# Reading a minibinder interface through its mutants

The target is a VirB8/TrbF family protein from Palauibacter, possibly a single domain of it.

Target sequence: DEVGRAEALAYEAATAQADPLDPTTKYFLNRFVHDFHSRRRATAQEQWTRSLRFLSTDLANAAFQRDGAEVASVAAGTADTETEVEQVVLRIHPAPEPPHGATADFDLVHLRGEQELRRERWSLTLRFEFLDSIPNELVVHNPMGLLVTYMRADRALVTGDER

Starting minibinder: RRIVKLKVELDGRIYNVMMEDDPFPGGIIPVLVSSEDGYALQFLPLKLSELPPGDDNEDIARAAVRVYREIIRNQ

The two are predicted to dock like this:
Amino acid sequence: DEVGRAEALAYEAATAQADPLDPTTKYFLNRFVHDFHSRRRATAQEQWTRSLRFLSTDLANAAFQRDGAEVASVAAGTADTETEVEQVVLRIHPAPEPPHGATADFDLVHLRGEQELRRERWSLTLRFEFLDSIPNELVVHNPMGLLVTYMRADRALVTGDER
Amino acid sequence: RRIVKLKVELDGRIYNVMMEDDPFPGGIIPVLVSSEDGYALQFLPLKLSELPPGDDNEDIARAAVRVYREIIRNQ
């Protein structure tokens, strides 16, 4: 019946820390891989925004600086090509203490309209952790407080399609 | 391209704005807006032609925050 009771319930939910092997963790990381790398006109603004909410502040700012203009051009319909993500294979590598590790192998499909132009295989190395206390403005977007704090993408194959 | 970082106060709340300061073709300015703590992010590819008059970075950032608040209000 008190404001203090409602606040205590919110903190208890935030401190019920998610297990890195919980299926929900895998769900959000899988969606992150799709949202961060898929760049279709109709959805790029929304998808990329969702992905940035799972990055640490420094990584989100760096992603904006690196890719923001490209994402904007896709959303505006002025980009020559678009991308979609397919065939994600995600593996979680829990650590005794955060940060935990993950790898995601995926196809980055380059498109012009509906025509596939080429397909690349990428390997994404991630480190992630869970916030102890989730800000109220974040919780509706990232209910686990899942933050990626390290991300490195490497192209896995070059020889697959040399036409 | 140069990145500009601003804080905008609107209705007693502070927002962080990161933006490119030169529009590219089509008058599009990529903008990133967040709550004060930096977490509730929104990426906004804004069209200058659709914004209120005023073209300095503070005017654009304020317009971006108004768009951000409308999006959050509707969620």
């Amino acid at each position: 019946d008190e404001v203090g009771r409602a606040e205590a319930l919110a903190y208890e939910a935030a401190t019920a820390q998610a297990d890195p092997l919980d299926p929900t963790t895998k769900y959000f990381l899988n969606r992150f891989v799709h949202d961060f790398h898929s760049r279709r006109r109709a959805t790029a603004q929304e998808q990329w925004t969702r992905s940035l909410r799972f990055l640490s502040t420094d990584l989100a700012n760096a992603a904006f600086q690196r890719d923001g203009a490209e994402v904007a051009s896709v959303a505006a319909g002025t980009a020559d090509t678009e991308t979609e993500v397919e065939q994600v294979v995600l593996r979680i590598h829990p650590a005794p203490e955060p940060p935990h590790g993950a790898t995601a192998d995926f196809d980055l499909v380059h498109l012009r309209g509906e025509q596939e132009l080429r397909r690349e295989r990428w390997s994404l190395t991630l480190r992630f952790e869970f916030l102890d206390s989730i800000p109220n403005e974040l919780v509706v977007h990232n209910p686990m407080g899942l933050l990626v704090t390290y991300m490195r993408a490497d192209r896995a194959l070059v020889t697959g399609d040399e036409r | 391209r140069r990145i500009v970082k601003l804080k905008v106060e609107l209705d007693g709340r502070i927002y962080n704005v990161m933006m490119e300061d030169d529009p590219f073709p089509g008058g599009i300015i990529p903008v990133l807006v967040s709550s004060e703590d930096g977490y509730a992010l929104q990426f906004l590819p804004l069209k200058l032609s659709e914004l209120p008059p005023g073209d300095d970075n503070e005017d654009i950032a304020r317009a971006a925050v108004r768009v951000y608040r409308e999006i959050i209000r509707n969620q």

Every structure and binding outcome here is predicted by computation, and none is measured.

## 1. I28K

Each mutant is compared with the reference, the best design so far, beginning with the starting sequence. Binder I28, on strand 3, rests against target A76. What happens if it becomes lysine?

Result: The mutant is far less likely to bind, by the model, which finds no reliable pose. A charged side chain probably suits this small nonpolar surface poorly. The reference changes only when a mutant outranks it.

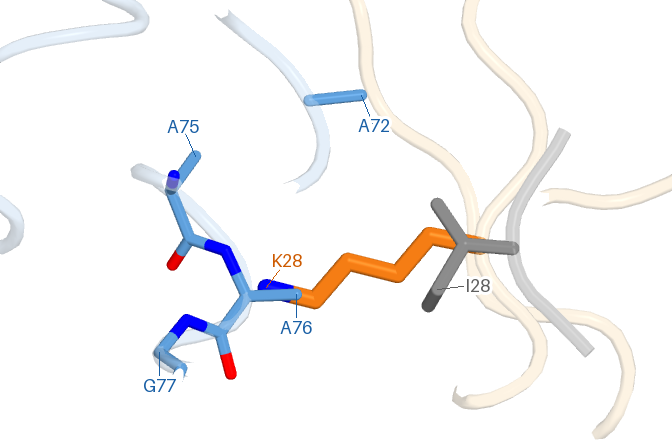
I28K overlaid on the reference pose near target A72, A75 and A76, with the old side chain gray, the new one orange and target residues blue. Each close-up shows one of several predicted models, with close polar atoms joined by dashes; some don't hold up in repeat predictions, and the text doesn't count them.

## 2. P30F

Binder P30, also on strand 3, lies against target F64, G68 and A72. How does phenylalanine fare here?

Result: It ranks far lower. The ring touches target A72 and A75 but leaves F64 and G68. That shift alone may not explain so large a drop.

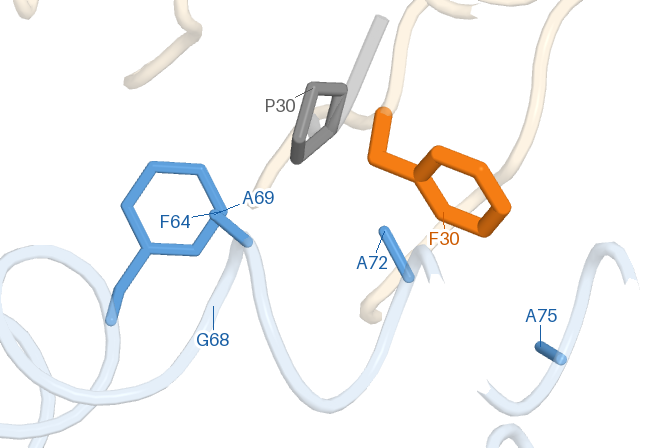
P30F with target F64, G68, A72 and A75.

## 3. L32K+L44I

Binder L32, on strand 3, meets target F64, while L44, on strand 4, only grazes target Q45. What do lysine and isoleucine do in their places?

Result: The pair falls far behind in the prediction, with no dependable pose. Charge beside the target's aromatic ring is a plausible cause, though neither replacement is tested alone.

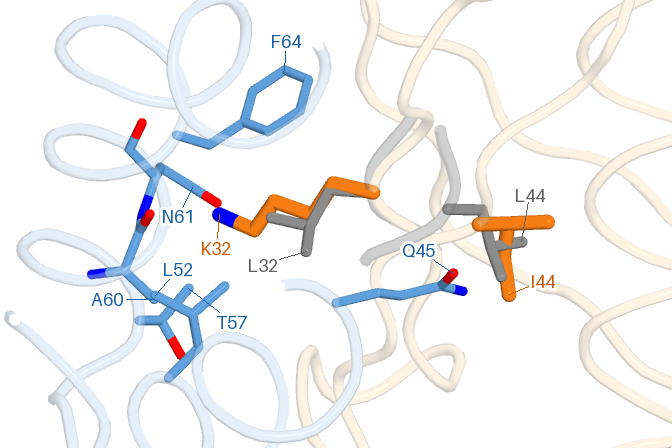
L32K+L44I overlaid on the reference pose near target Q45, L52 and F64.

## 4. Y39D+I72L

Binder loop residue Y39 sits against target P135 and L138, and I72, in the binder's helix, has no lasting target contact. What follows from aspartate at 39 and leucine at 72?

Result: A much weaker binder is expected. Neither new residue holds a contact, and binder A40 and F43 lose target E137 and Q45, respectively. Trading a ring for a short acid on a nonpolar patch is the likelier, though unproven, cause.

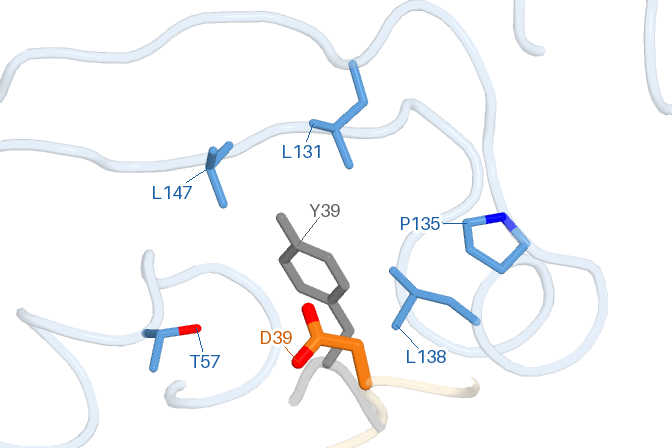
Y39D beside target L131, P135 and L138.

## 5. Y39H

Can histidine stand in for binder Y39 against target P135 and L138?

Result: The mutant ranks lower. Histidine reaches both residues, so the difference may lie in how well a smaller, more polar ring covers them.

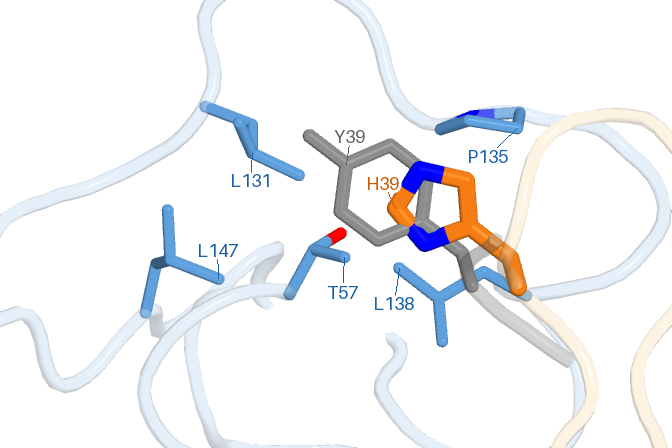
Y39H beside target L131, P135 and L138.

## 6. A40P

Binder A40, in the loop before strand 4, touches target E137. What does proline do there?

Result: This mutant comes out ahead in the prediction, and A40P enters the reference. Proline keeps target E137 and adds H141. Elsewhere, binder P30 gains target A69, and binder P45 gains target A75. Proline restricts the backbone and may hold the loop in a shape that seats the adjoining strand.

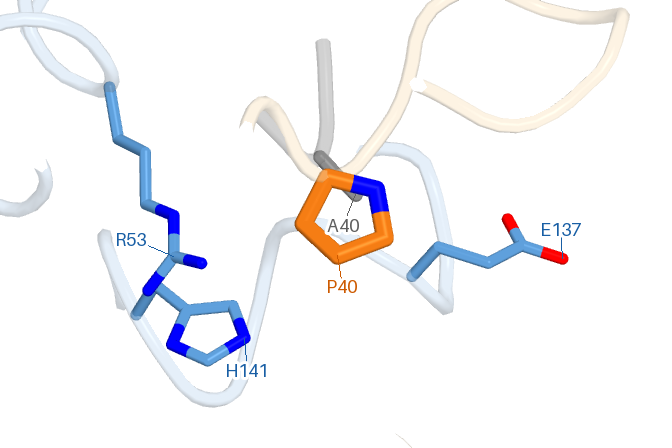
A40P with target R53, E137 and H141.

## 7. D55A

Binder D55 lies in a loop with no persistent target contact. Does replacing it with alanine matter?

Result: The prediction is essentially unchanged, and the reference stays. Alanine makes no lasting contact either, consistent with a position outside the interface.

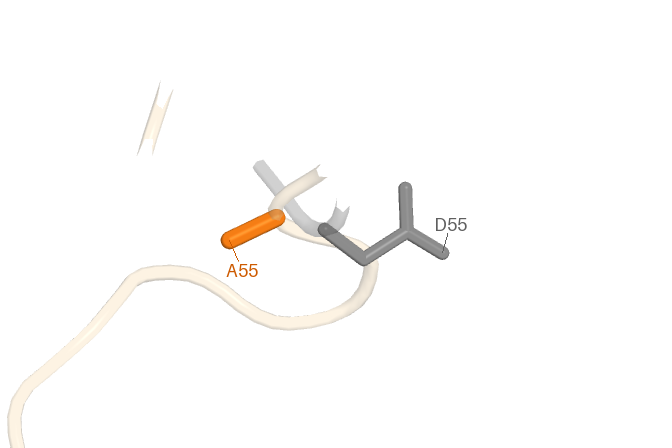
D55A, with no target residue near enough to draw.

## 8. L32F+F43H

Binder L32 touches target F64. Binder F43, on strand 4, nestles among target W48, F64, G68, V71 and A72, while its backbone hydrogen-bonds to Q45 and T49. What about phenylalanine at 32 and histidine at 43?

Result: By the model, binding is far less likely, and no convincing pose emerges. A polar ring may be a poor match for the hydrophobic pocket around binder position 43, but L32F could contribute too.

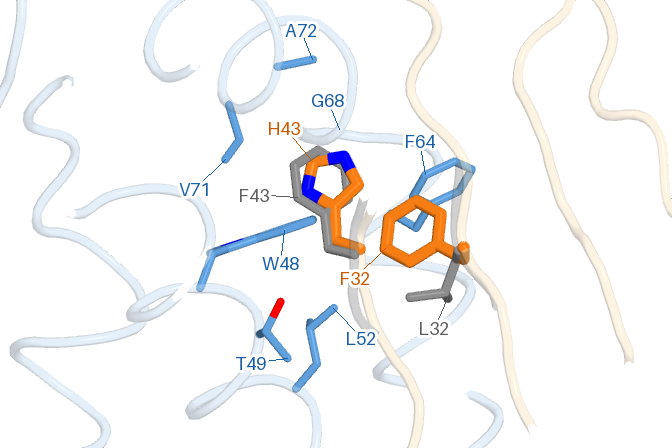
L32F+F43H overlaid on the reference pose near target W48, F64 and V71.

## 9. R1L

R1, at the binder's amino terminus, holds no steady contact with the target. What does leucine change?

Result: The mutant ranks much lower, and the pose shifts. Leucine finds target F28, while binder P45 loses target A75. An exposed hydrophobic residue may draw the binder toward a competing placement.

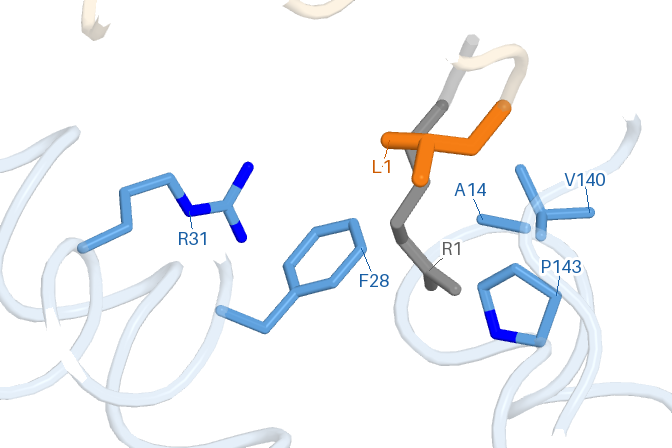
R1L near target F28 and P143, with the old binder overlaid on the new pose.

## 10. P30W

Binder P30 now lies against target F64, G68, A69 and A72. How does tryptophan compare?

Result: It comes out about level in the prediction and is not kept. Tryptophan touches target Q45, A72 and A75. Target E137 gains a salt bridge from binder R13 and a hydrogen bond from Y15, and binder F24 reaches target A72. Meanwhile binder I28 and L41 lose target A76 and L52, respectively. Gains may offset losses, and bulk alone cannot explain the P30F result, which comes from an earlier reference.

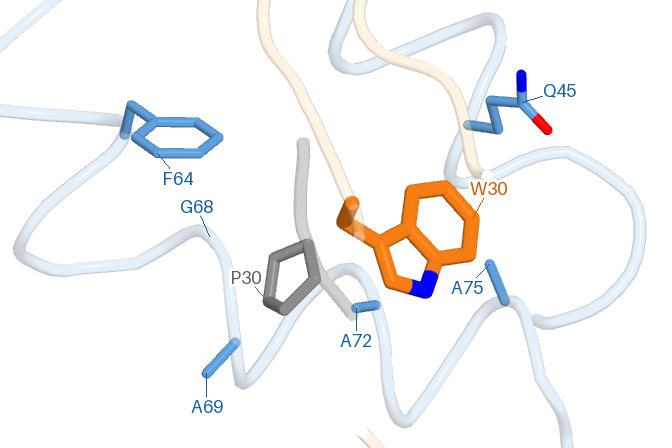
P30W with target Q45, F64, A72 and A75.

## 11. L41A

Binder L41, on strand 4, leans on target L52, and its backbone hydrogen-bonds to target R53. Is alanine enough?

Result: The mutant is expected to be a far weaker binder. Alanine merely brushes target R53 and A60, and both original interactions disappear. New contacts, including a hydrogen bond from binder Y39 to the target R53 backbone, do not compensate. Leucine's bulk probably helps position the strand.

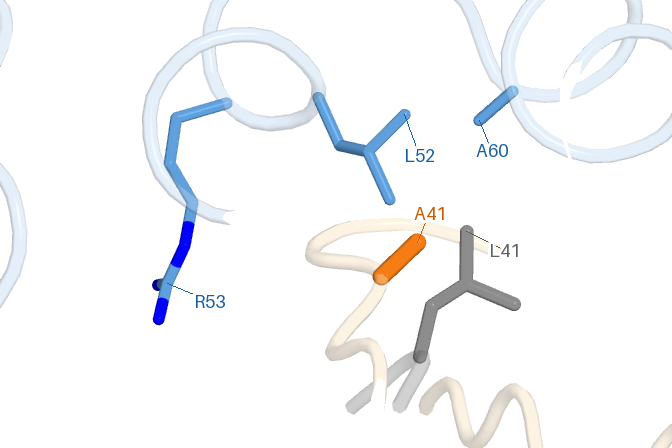
L41A with target L52, R53 and A60.

## 12. I3N+F43M

Binder I3, on strand 1, touches target F64 and Q65, and binder F43 occupies the pocket by target W48. What do asparagine and methionine make of these sites?

Result: Together they rank far lower. Asparagine retains only target Q65. Methionine preserves the backbone hydrogen bonds and touches target Q45, but loses G68 and A72. Both reduce nonpolar coverage of the same target helix, so either could be responsible.

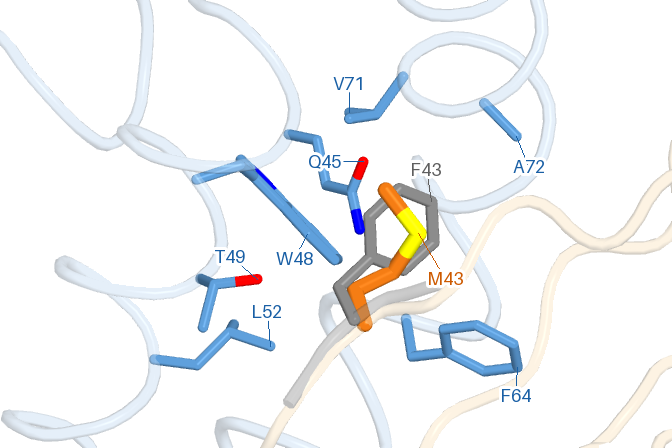
F43M among target W48, F64, V71 and A72.

## 13. L32Y+Y39H

Binder L32 contacts target F64, and binder Y39 covers target P135 and L138. What happens with tyrosine at 32 and histidine at 39?

Result: The model puts this mutant far behind and cannot place it with confidence. Y39H alone already ranks lower on the earlier reference, and tyrosine may add crowding or bury a hydroxyl.

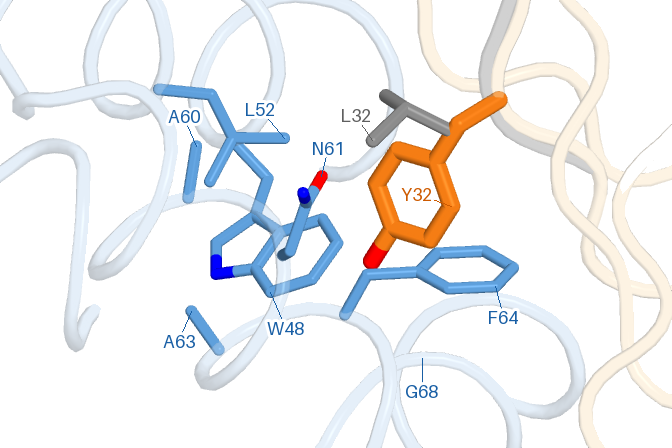
L32Y overlaid on the reference pose near target W48, L52 and F64.

## 14. P40Y+Q75W

Binder P40 touches target E137 and H141, and the binder's terminal Q75 skims target R53 and H141. How do tyrosine and tryptophan fare?

Result: The pair is less likely to bind, by the model. Tyrosine meets target R53, E137 and L138, and tryptophan rests on H141, while binder P45 loses target A75. The added packing may not repay the loss of proline's rigidity, though the two effects are not separated.

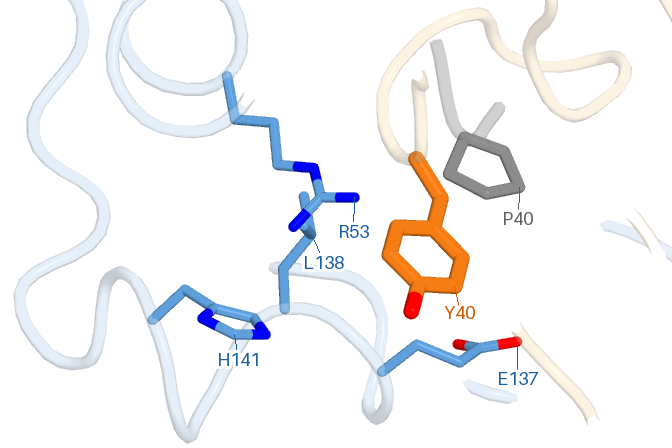
P40Y with target R53, E137, L138 and H141.

## 15. R1M+P40N

Binder R1 has no regular partner, whereas binder P40 sits against target E137 and H141. What comes of methionine at 1 and asparagine at 40?

Result: The mutant ranks far lower and adopts a different pose. Methionine settles on target F28 and P143, and asparagine holds no contact. The echo of R1L suggests that a hydrophobic terminus misdirects the binder, although losing proline may also matter.

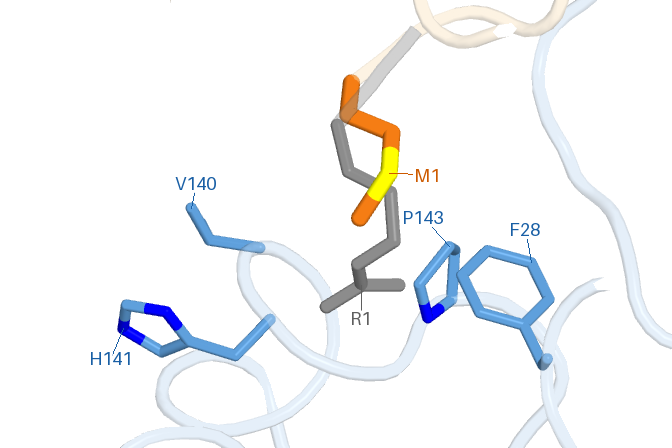
R1M near target F28 and P143, with the old binder overlaid on the new pose.

## 16. M19L+E20L

On strand 2, binder M19 and E20 make only glancing contact with target F64 and A69, respectively. What if both become leucine?

Result: A much weaker binder is predicted, with no trustworthy pose. Such faint original contacts do not explain the drop.

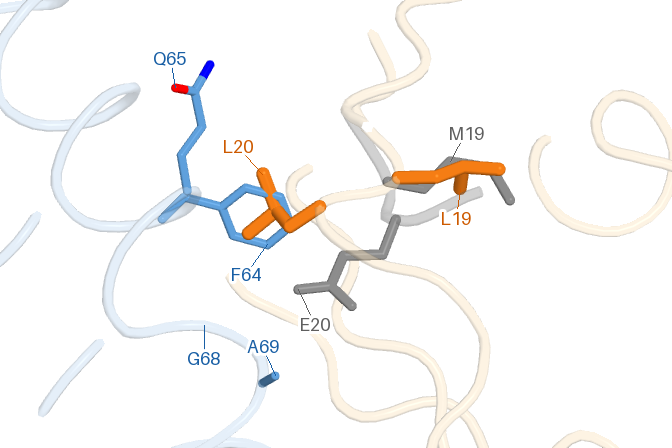
M19L+E20L overlaid on the reference pose near target F64 and A69.

## 17. E20P+L32F

Binder E20 grazes target A69, and binder L32 rests on target F64. What do proline and phenylalanine bring?

Result: The mutant comes out behind in the prediction. Phenylalanine spreads across target W48, L52, A60 and F64, but binder F43 loses target F64 and G68, and binder P30 loses target A69. The new ring may displace its neighbor F43. Proline, which just brushes target F64, could also disturb strand 2.

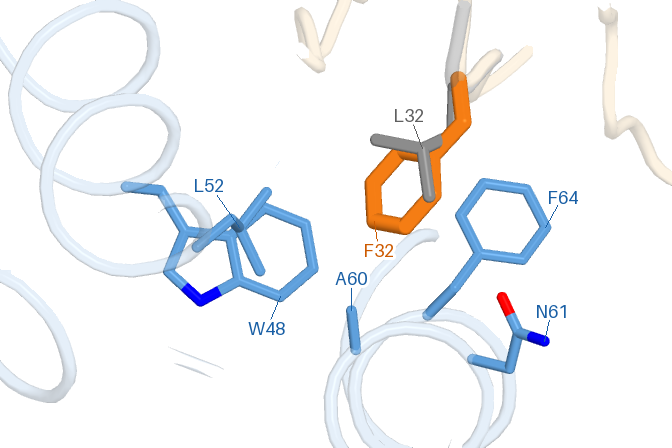
L32F among target W48, L52, A60 and F64.

## 18. F43L

Binder F43 reaches target W48, F64, G68, V71 and A72. Can leucine do the same job?

Result: It ranks far lower. The backbone hydrogen bonds survive, as do contacts with target W48, F64 and V71, but G68 and A72 are lost, just as with methionine. This single replacement suggests that the pocket needs phenylalanine's broad, flat surface as well as its hydrophobicity.

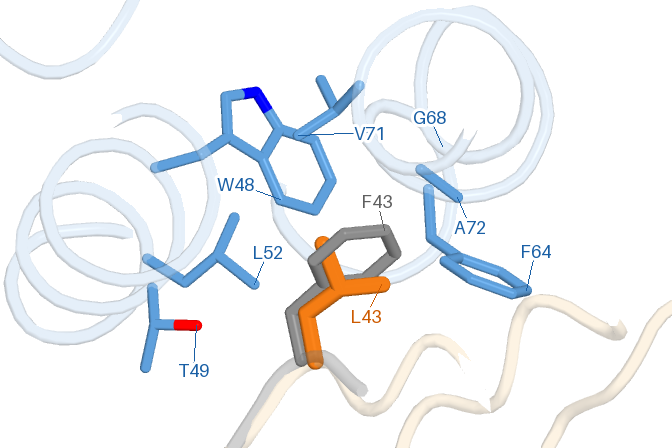
F43L among target W48, F64, G68, V71 and A72.

## 19. F24I+P45L

Binder loop residue F24 has no steady contact in the reference, and binder P45, on strand 4, touches target Q45, A72 and A75. What happens with isoleucine at 24 and leucine at 45?

Result: The mutant is expected to be a stronger binder and becomes the reference. Isoleucine meets target A69, A72 and S73, while leucine keeps proline's partners and adds A76. Binder R13 forms a salt bridge and Y15 a hydrogen bond with target E137, and the binder G38 backbone bonds to target T57. Binder I28 loses target A76, and binder P30 loses target G68 and A69. Branched nonpolar side chains plausibly suit this alanine-rich helix, but neither earns the credit alone.

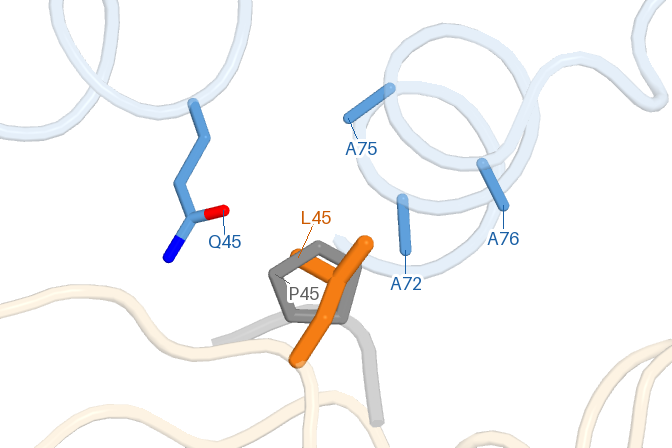
P45L with target Q45, A72, A75 and A76.

## What this target wants from a binder

The best design carries F24I+A40P+P45L. It ranks far higher than the start, with a confidently predicted interface.

Final sequence: RRIVKLKVELDGRIYNVMMEDDPIPGGIIPVLVSSEDGYPLQFLLLKLSELPPGDDNEDIARAAVRVYREIIRNQ

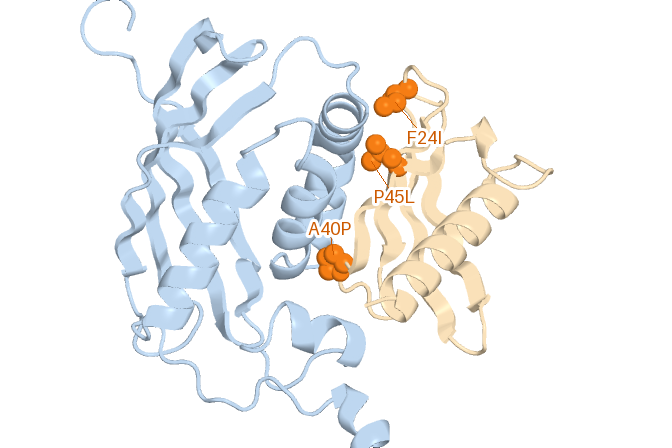
The final complex, with the target pale blue, the binder pale orange and side chains that differ from the start as orange spheres.

The predictions favor a binder strand 4 that hydrogen-bonds through its backbone to target Q45, T49 and R53, with phenylalanine at binder 43 filling the pocket by target W48, F64 and V71. Around it, they favor keeping binder I3, M18, P30 and L32 against target F64, and placing isoleucine at 24 together with leucine at 45 along the target's alanine-rich helix.

In and beside the binder loop, the preference is tyrosine at 39 for target L131, P135 and L138, proline at 40 and leucine at 41. The final model has binder P40 against target L52 and A60, and binder L41 against target E137, so their partners can shift. Binder R13 and Y15 give that glutamate polar partners.

The predictions argue against smaller side chains at binder 39, 41 or 43, lysine at 28 and a hydrophobic residue at 1. Charged or aromatic replacements at binder 32 also look unfavorable, though they appear only in pairs. Throughout, a new contact seems to help only when the binder's main anchors stay seated.